# Editing an antibody Fv against COG1872

The target is COG1872, from a hydrothermal vent metagenome: MQREKSSHSDSPTKNYLSPAPDKAGIYLKVILQPGASKEMIVGPYQGSLKVKVNSRPVEGAANKNLVALISKSMHVAKSSIVIKQGKTSRSKVLLIKGITMNEADKYIDAVIAKSNR

The starting Fv, with heavy and light chains each numbered sequentially: VH: QVQLVQSGAEVKETGESLNISCKVSGNNFTKYALSWVRQMPGNGLEWMGRIYPGKSEINYRPSFQGHVTISADKSTSTAYLQWRSLKASDTAMYYCARLLFAEDWDEEFNEEDLIWGQGTMVTVSS VL: EIVMTQSPLTLPVTPGAPASISCRSSQSLLDSDGVGLLDWYLQKPGQSPQLLIYLTMVRLSGVPDRFSGSGSGTDFTLKISRVEAEDVGVYYCMQSGSGNDFGQGTRLEIK

Modelled complex:
């Protein structure tokens, strides 16, 4: 069994991810940029994950697009994603159920790496 | 970035009235709730109540209702904590603060705005 | 009103050692999604309180990852994995679901 990093926590150095209670999911901090021509997870920004969505000025459209993008990127159902803070704000805290911290960290890193190409 | 700037220290006598203030920088005053928190000498923090300036809505901790008045002036982006008649037990540090409150709350959220004023020391002698 | 009870009330810690602060509420702090509406504050000597953690476990941006929160229902814990001199002060838990109620505080001291 590999023990090279046993003294270093697997918890990410990323401020935008936190475990949720009972290990059923994670919290994700997001800063949303609506009205973008391209929907994408951009990367870290001031302790949040910056996300661009192609939203309409219709109320709630940005949230719907955000949930869809995160659902696709994290391989979870849209119903597993709850906006816990900032429903009417660009700064948001999402509760994402059915995913571990390690899975979330891996998926986000992969998506950021792909976006930077 | 929001800043909460409070009025200066007060030295008063029992029975006097007092009005202390908390000025919020920027134009977000009506989008946030603002709380008052008491800290008696050598003691912990005690939430007194909050005001929603955009909704003209005020909630008090029951033990403070009737003893203090919380109000706001939207034109100056200033919240107030007022006493009609001070007691010696009102000697404390008073903070205004942006505190989190249940999710059914419909205001803007920004971690940078979850801050406290510098405090106003109120000393009441008999 | 929800009674918030912290323990210990005074916590002397050797620099570099871990610290653990307990907070118990008289009622469940879970919302309908199972999220604990419990926040942690630090008041450093001579300063206003500052938020460290909200929603039980979410660190405010800029708070070091040596701070972590946990708990569910009525039992909550703040942990500091390695105490530093700058961590000295009084720690308060606060419920954010129905009004706001603070614990009585835990004074962290370097021994």
């Amino acid at each position: 069994m590999q023990r090279e990093k046993s003294s270093h926590s697997d918890s990410p150095t990323k401020n935008y991810l936190s475990p949720a209670p009972d290990k059923a999911g994670i919290y994700l901090k997001v800063i949303l940029q609506p009205g973008a021509s391209k929907e994408m997870i951009v990367g870290p920004y001031q302790g949040s994950l910056k996300v661009k969505v192609n939203s309409r000025p219709v109320e709630g459209a940005a949230n719907k697009n955000l949930v869809a993008l995160i659902s696709k990127s994290m391989h979870v159902a849209k119903s597993s994603i709850v906006i816990k803070q900032g429903k009417t704000s660009r700064s948001k805290v999402l509760l994402i159920k059915g995913i571990t911290m390690n899975e979330a960290d891996k998926y986000i890193d992969a998506v950021i790496a792909k976006s930077n190409r | 970035q929001v800043q909460l700037v409070q009025s200066g220290a007060e030295v008063k006598e029992t029975g006097e009235s007092l009005n202390i203030s908390c000025k919020v920088s920027g134009n977000n005053f009506t989008k946030y709730a603002l709380s008052w928190v008491r800290q008696m000498p050598g003691n912990g923090l005690e939430w007194m109540g909050r005001i929603y300036p955009g909704k003209s809505e005020i909630n008090y901790r029951p033990s403070f209702q009737g003893h203090v008045t919380i109000s706001a002036d939207k034109s100056t982006s200033t919240a107030y904590l007022q006493w009609r008649s001070l007691k010696a037990s009102d000697t404390a540090m008073y903070y205004c603060a942006r505190l989190l409150f249940a999710e059914d709350w419909d205001e803007e959220f920004n971690e940078e705005d979850l801050i406290w004023g510098q405090g106003t020391m109120v000393t009441v002698s008999s | 009103e929800i009674v918030m009870t912290q323990s210990p009330l005074t916590l002397p810690v050797t620099p570099g050692a871990p610290a653990s602060i307990s907070c118990r509420s008289s009622q469940s702090l879970l919302d309908s999604d199972g999220v604990g509406l419990l926040d942690w504050y630090l008041q450093k000597p001579g300063q206003s309180p500052q938020l460290l953690i909200y929603l039980t476990m979410v660190r405010l941006s800029g708070v070091p990852d040596r701070f972590s929160g946990s708990g569910s229902g009525t039992d909550f814990t703040l942990k500091i994995s390695r105490v530093e001199a700058e961590d000295v002060g009084v720690y308060y838990c606060m419920q954010s679901g129905s009004g706001n109620d603070f614990g009585q505080g835990t004074r962290l001291e370097i021994k």

All structures and binding effects described here are computed predictions, not laboratory measurements.

## Heavy Y52N/light M57S

Pick the word for this variant's binding: stronger or weaker?

Prediction: Much stronger than the starting design. In CDR-L2, light Met57 rests against target Pro19, Ala20 and Pro21. Serine instead hydrogen-bonds to target Ser18 and the Pro19 backbone, suggesting that a small polar residue suits this strand. Heavy position 52, in CDR-H2, has no steady contact before or after, but this variant cannot separate the edits. Both enter the template, the running best from which variants are made and against which they are judged.

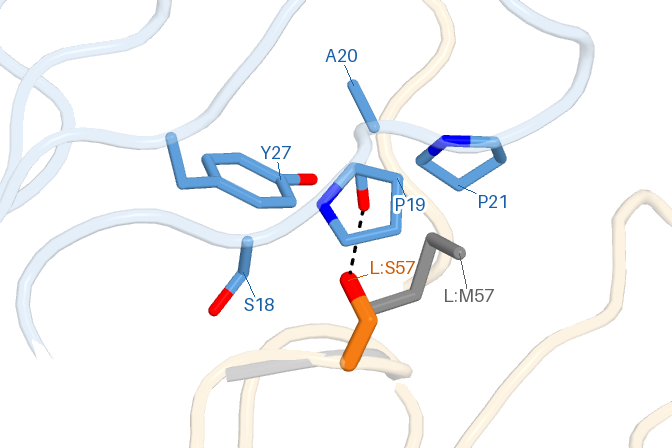
Light M57S beside target Ser18 through Pro21 and Tyr27, with the old side chain gray, the new orange and target residues blue. Each close-up shows one of several predicted models, with close polar atoms joined by dashes; some don't hold up in repeat predictions, and the text doesn't count them.

## Light L37N

Is light L37N deleterious to binding?

Prediction: No; it is advantageous. Neither residue at this CDR-L1 position steadily touches the target, so direct contacts do not explain the gain. Elsewhere, light Asp33 reaches target Leu95, and light Ser61 replaces light Arg59 in bonding to target Asn15. The edit is kept.

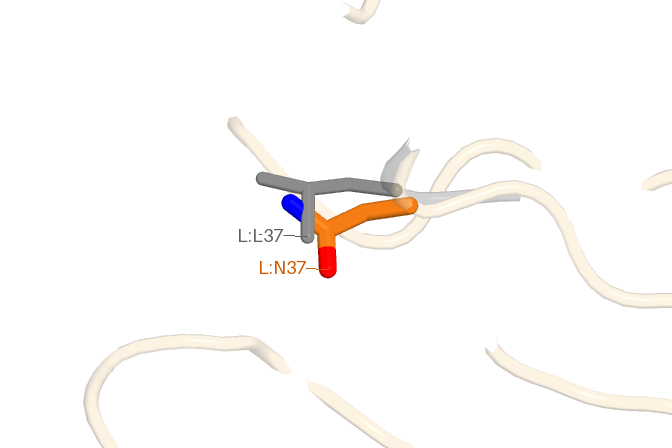
Light L37N, with no target residue close enough to draw.

## Heavy E111D

Evaluate heavy E111D: better binder, worse binder, or equivalent?

Prediction: A far worse binder. Both glutamate and aspartate form a salt bridge from CDR-H3 to target Lys29. Aspartate is one methylene shorter and may reach the lysine with poorer geometry. The template keeps glutamate.

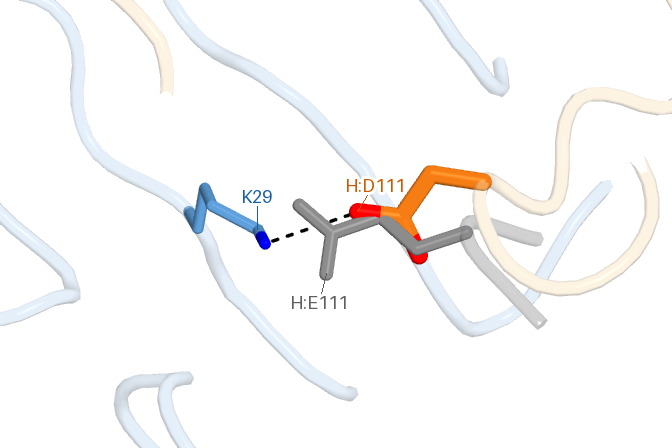
Heavy E111D beside target Lys29.

## Heavy E108D

Does heavy E108D improve binding?

Prediction: No, it makes binding worse. Either acid only grazes target Thr88 and Ser89. However, neighboring heavy Phe109 loses its packing against target Ser91 and Val93, so the shorter side chain may unsettle CDR-H3. The edit is dropped.

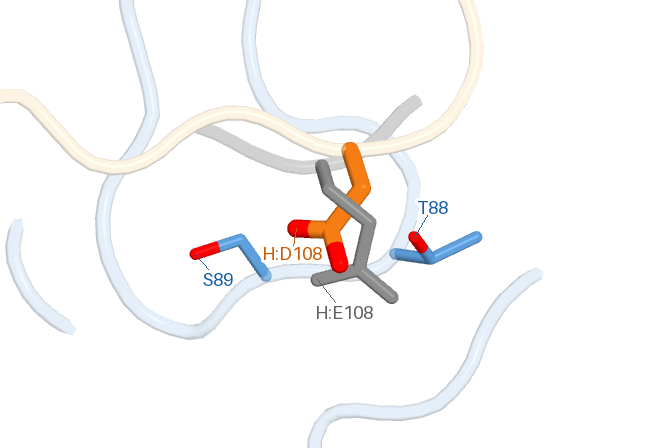
Heavy E108D beside target Thr88 and Ser89.

## Heavy W105T

Does heavy W105T make the binder–target association less stable?

Prediction: No, association becomes more stable. This CDR-H3 tryptophan has no consistent target partner, and threonine just brushes target Lys87. Light Leu55 gains packing against target Lys84, so shedding bulk may help the interface settle. The edit joins the template.

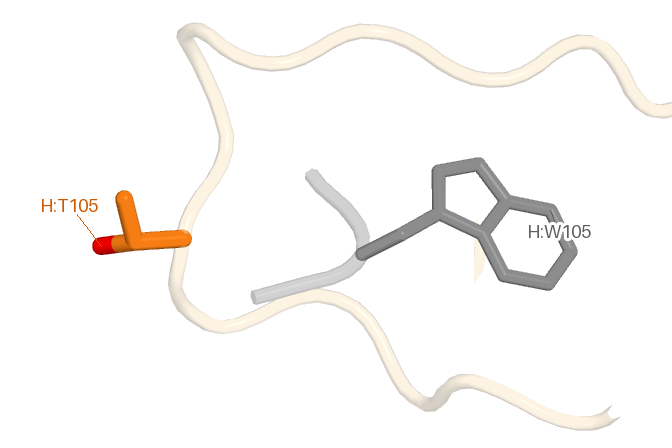
Heavy W105T, with the old binder overlaid on the new pose and no target residue near enough to draw.

## Light L55V

Is the light L55V variant predicted to bind more strongly?

Prediction: No, it appears to bind much more weakly. From CDR-L2, light Leu55 spans target Tyr27, Lys84 and Val93. Valine retains only Tyr27, probably because it is too short to bridge these strands. Leucine stays.

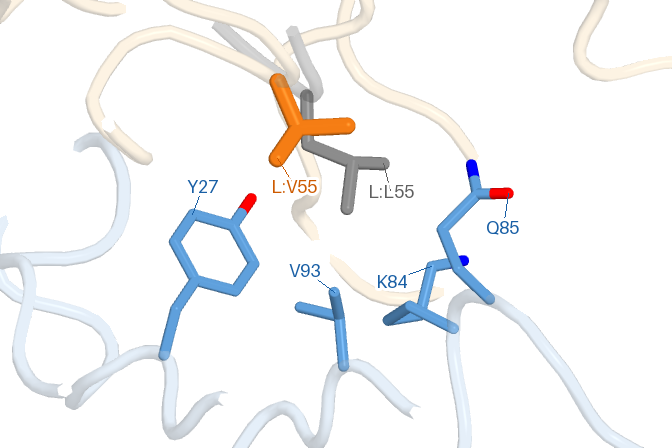
Light L55V among target Tyr27, Lys84, Gln85 and Val93.

## Heavy L100R

Which word fits the heavy L100R variant's binding: stronger or weaker?

Prediction: Weaker. In CDR-H3, arginine presses against target Gln85, which leucine only skims. Yet heavy Phe109 loses target Gly86 and Ser91, and light Leu55 loses target Lys84. The long, charged side chain may disturb more valuable packing, and it is not kept.

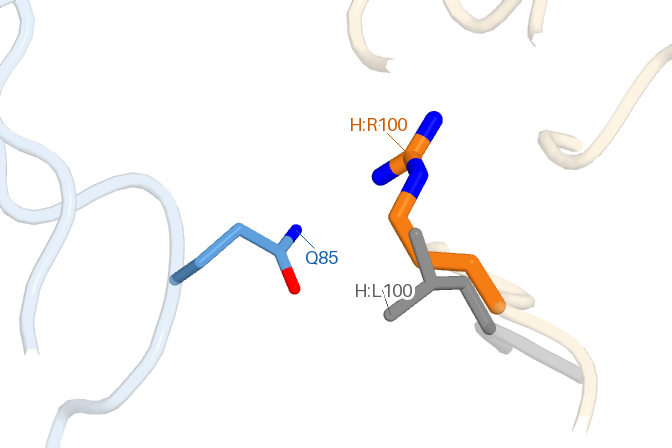
Heavy L100R beside target Gln85.

## Light L55F

Is light L55F deleterious to binding?

Prediction: Yes, severely. Phenylalanine keeps leucine's contacts with target Tyr27 and Val93 but trades Lys84 for Gln85. Light Asp33 and Val35 also lose packing against target Val82 and Leu95, respectively. The rigid ring may fit poorly despite being hydrophobic. The template is unchanged.

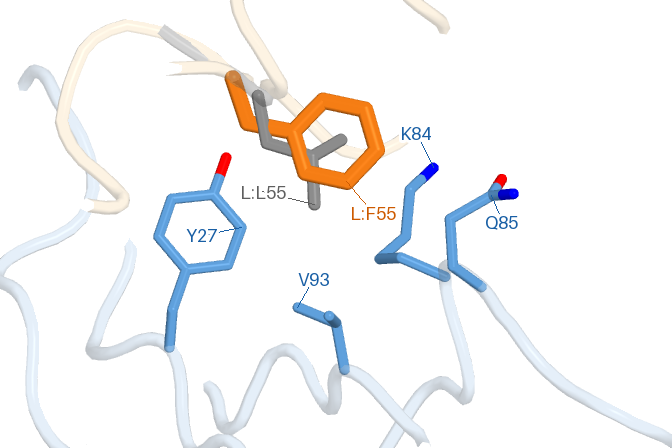
Light L55F among target Tyr27, Lys84, Gln85 and Val93.

## Heavy F109L/light R59K

Evaluate this pair: better binder, worse binder, or equivalent?

Prediction: A far worse binder. Heavy Phe109 lies across target Gln85, Gly86, Ser91 and Val93, with a backbone hydrogen bond to Ser89; leucine merely grazes the first two. In CDR-L2, light Lys59 preserves arginine's backbone bond to target Lys29. The missing ring is the likelier cause, though neither edit is isolated. Both are dropped.

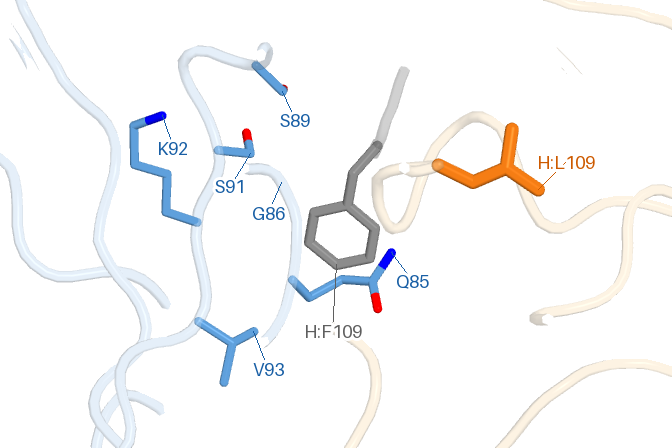
Heavy F109L near target Gln85, Gly86, Ser89, Ser91 and Val93.

## Light L55I

Does light L55I improve binding?

Prediction: No, it makes binding much worse. Like valine, isoleucine holds target Tyr27 but loses Lys84 and Val93. It matches leucine in size but branches nearer the backbone, suggesting that shape matters here. The template retains leucine.

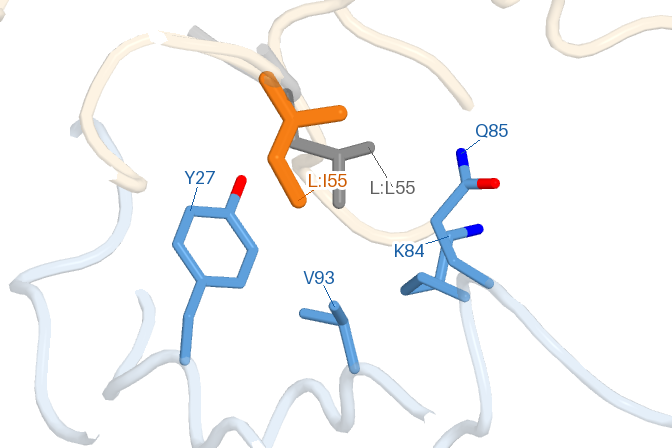
Light L55I among target Tyr27, Lys84, Gln85 and Val93.

## Heavy F109L/light L55Y

Does this pair make the association less stable?

Prediction: Yes, far less stable. Light Tyr55 keeps leucine's partners and adds hydrogen bonds to target Tyr27 and the Lys84 backbone. Heavy Leu109, however, reduces phenylalanine's broad footprint to a faint touch on target Gln85. Lost packing may outweigh the new bonds, although tyrosine could carry its own cost. Neither edit is kept.

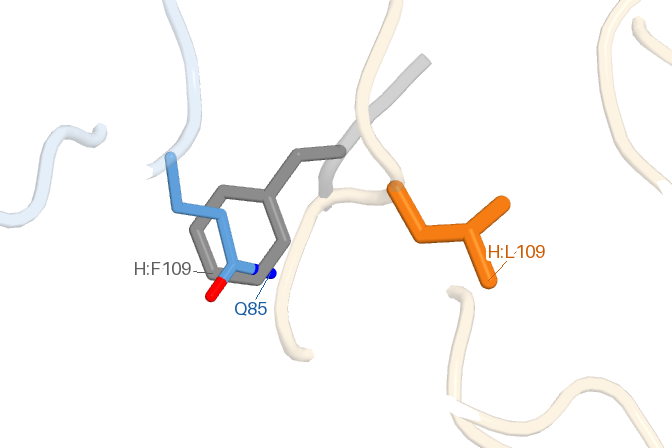
Heavy F109L near target Gln85, with the old binder overlaid on the new pose.

## Light V35G

Is the light V35G variant predicted to bind more strongly?

Prediction: No, it appears comparable. In CDR-L1, valine rests on target Leu95, whereas glycine only skims that area. Light Leu30 gains packing against target Pro21, and light Gly36 a backbone hydrogen bond to target Tyr27, which may compensate. The template keeps valine.

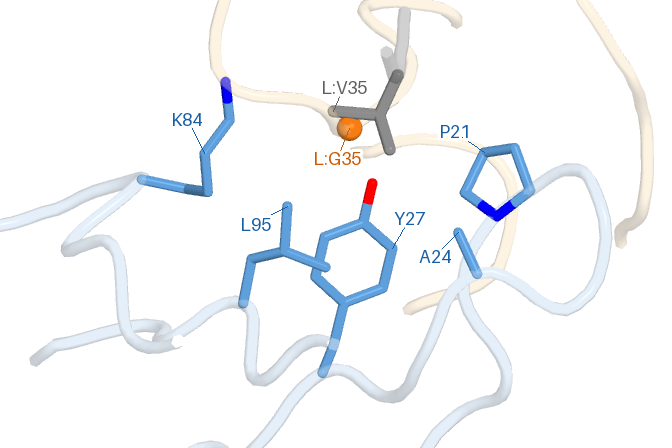
Light V35G near target Pro21, Ala24, Tyr27, Lys84 and Leu95.

## Light D33M/L60I

Pick the word for this variant's binding: stronger or weaker?

Prediction: Much weaker. Light Asp33, in CDR-L1, forms salt bridges with target Lys84 and Lys97. Uncharged methionine loses both, keeping only the packing against target Val82. Light position 60, in CDR-L2, grazes target Asn15 and Lys29 either way. Lost charge is the likelier explanation, but the edits are not separated. Both are discarded.

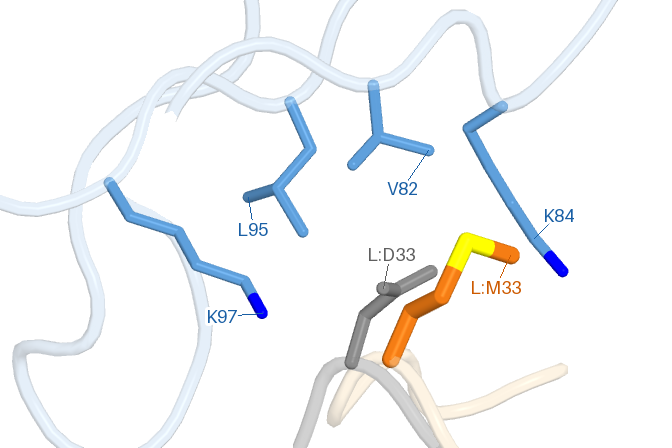
Light D33M near target Val82, Lys84, Leu95 and Lys97.

## Light D33L/R59L

Is light D33L/R59L deleterious to binding?

Prediction: Yes, highly deleterious. Light Leu33 lies against target Val82 and Leu95 but forfeits aspartate's salt bridges, while light Leu59 keeps the backbone bond to target Lys29. Hydrophobic contact seems a poor substitute for charge pairing, though removing arginine may also matter. The template stands.

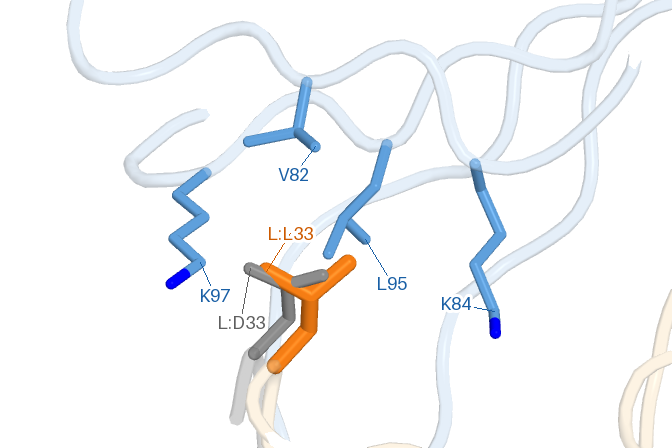
Light D33L near target Val82, Lys84, Leu95 and Lys97.

## Heavy E111Q

Evaluate heavy E111Q: better binder, worse binder, or equivalent?

Prediction: A far worse binder. Glutamine has glutamate's length without its charge, and the salt bridge to target Lys29 fades to a marginal contact. Light Ser61 also loses its bond to that lysine. Together with heavy E111D, this suggests that both charge and reach are needed. Glutamate stays.

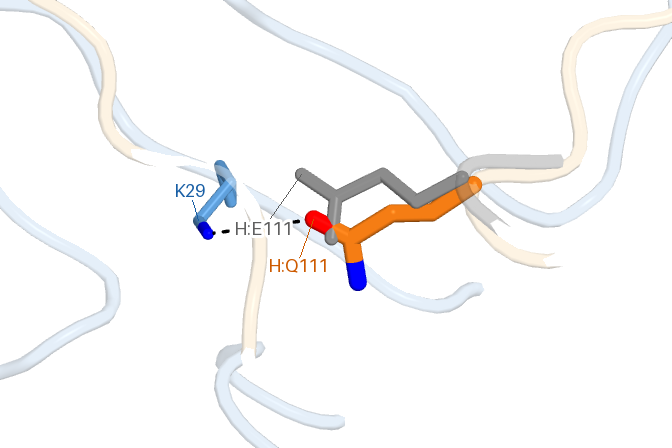
Heavy E111Q beside target Lys29.

## Light S57M

Does light S57M improve binding?

Prediction: No, it makes binding worse. Restoring methionine exchanges the hydrogen bonds to target Ser18 and Pro19 for packing along Pro19, Ala20 and Pro21. This reversal isolates light position 57 and supports a benefit from serine itself, without settling what heavy Y52N adds. Serine remains.

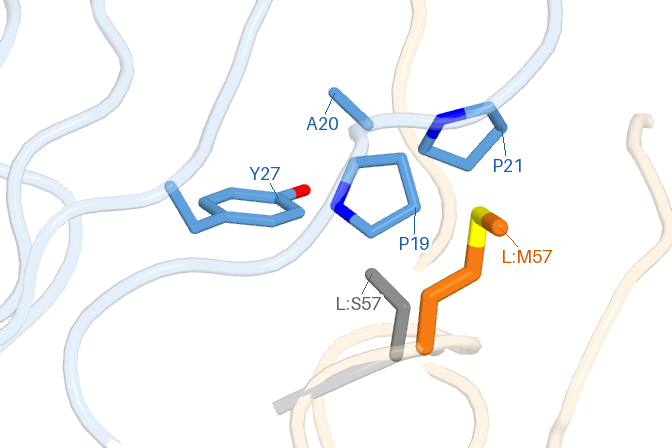
Light S57M beside target Pro19, Ala20, Pro21 and Tyr27.

## Heavy L100F/F109E

Does heavy L100F/F109E make the association less stable?

Prediction: Yes, much less stable. Heavy Phe100 loses leucine's faint contact with target Gln85. Heavy Glu109 hydrogen-bonds to target Ser89 and Ser91 but gives up the ring's packing, and the binder shifts on the target. Losing the ring plausibly contributes, though either edit could be responsible. Neither is adopted.

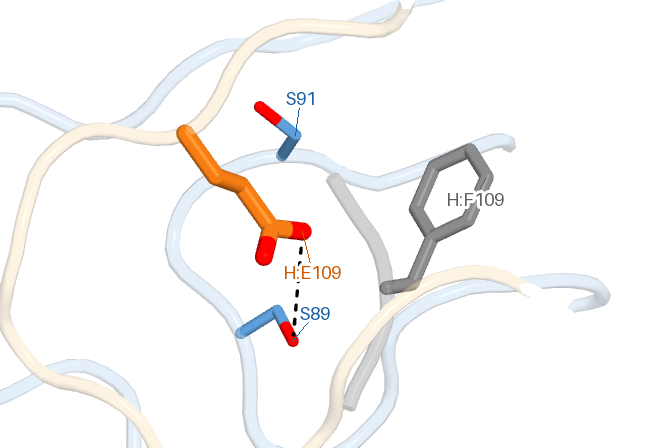
Heavy F109E near target Ser89 and Ser91, with the old binder overlaid on the new pose.

## What the target wants from a binder

The best design carries heavy Y52N/W105T and light L37N/M57S. It is predicted to bind far better than the starting Fv, with a confidently modelled interface.

Its sequence: VH: QVQLVQSGAEVKETGESLNISCKVSGNNFTKYALSWVRQMPGNGLEWMGRINPGKSEINYRPSFQGHVTISADKSTSTAYLQWRSLKASDTAMYYCARLLFAEDTDEEFNEEDLIWGQGTMVTVSS VL: EIVMTQSPLTLPVTPGAPASISCRSSQSLLDSDGVGNLDWYLQKPGQSPQLLIYLTSVRLSGVPDRFSGSGSGTDFTLKISRVEAEDVGVYYCMQSGSGNDFGQGTRLEIK

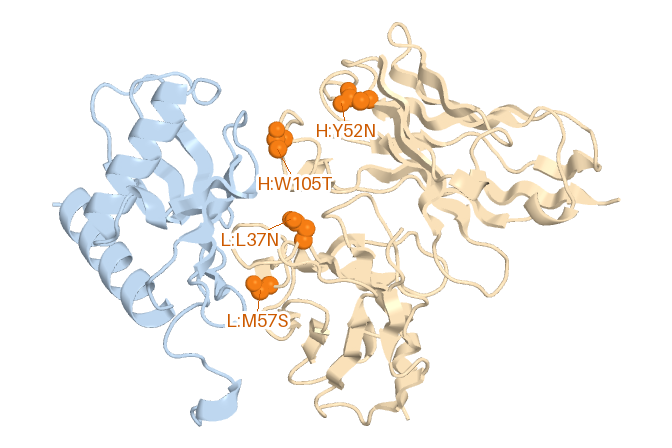
The final complex, with the target pale blue, the binder pale orange and side chains that differ from the start as orange spheres.

The predictions favor acids facing the target's lysines: a full-length glutamate at heavy 111 for Lys29, light Asp31 for Lys84, and light Asp33 for Lys84 and Lys97. They also favor well-shaped packing, with light Leu55 across target Tyr27, Lys84 and Val93, and heavy Phe109 over target Gln85, Gly86, Ser91 and Val93. Support for light Asp33 and heavy Phe109 comes from paired edits, and for light Asp31 from contacts alone.

Small polar residues are preferred at light 57, where serine bonds to the target backbone, and at the peripheral light 37 and heavy 105. The predictions argue against shortening heavy Glu108 or Glu111, neutralizing the salt-bridging acids, putting arginine at heavy 100, removing the ring at heavy 109, or replacing light Leu55 with valine, isoleucine or phenylalanine.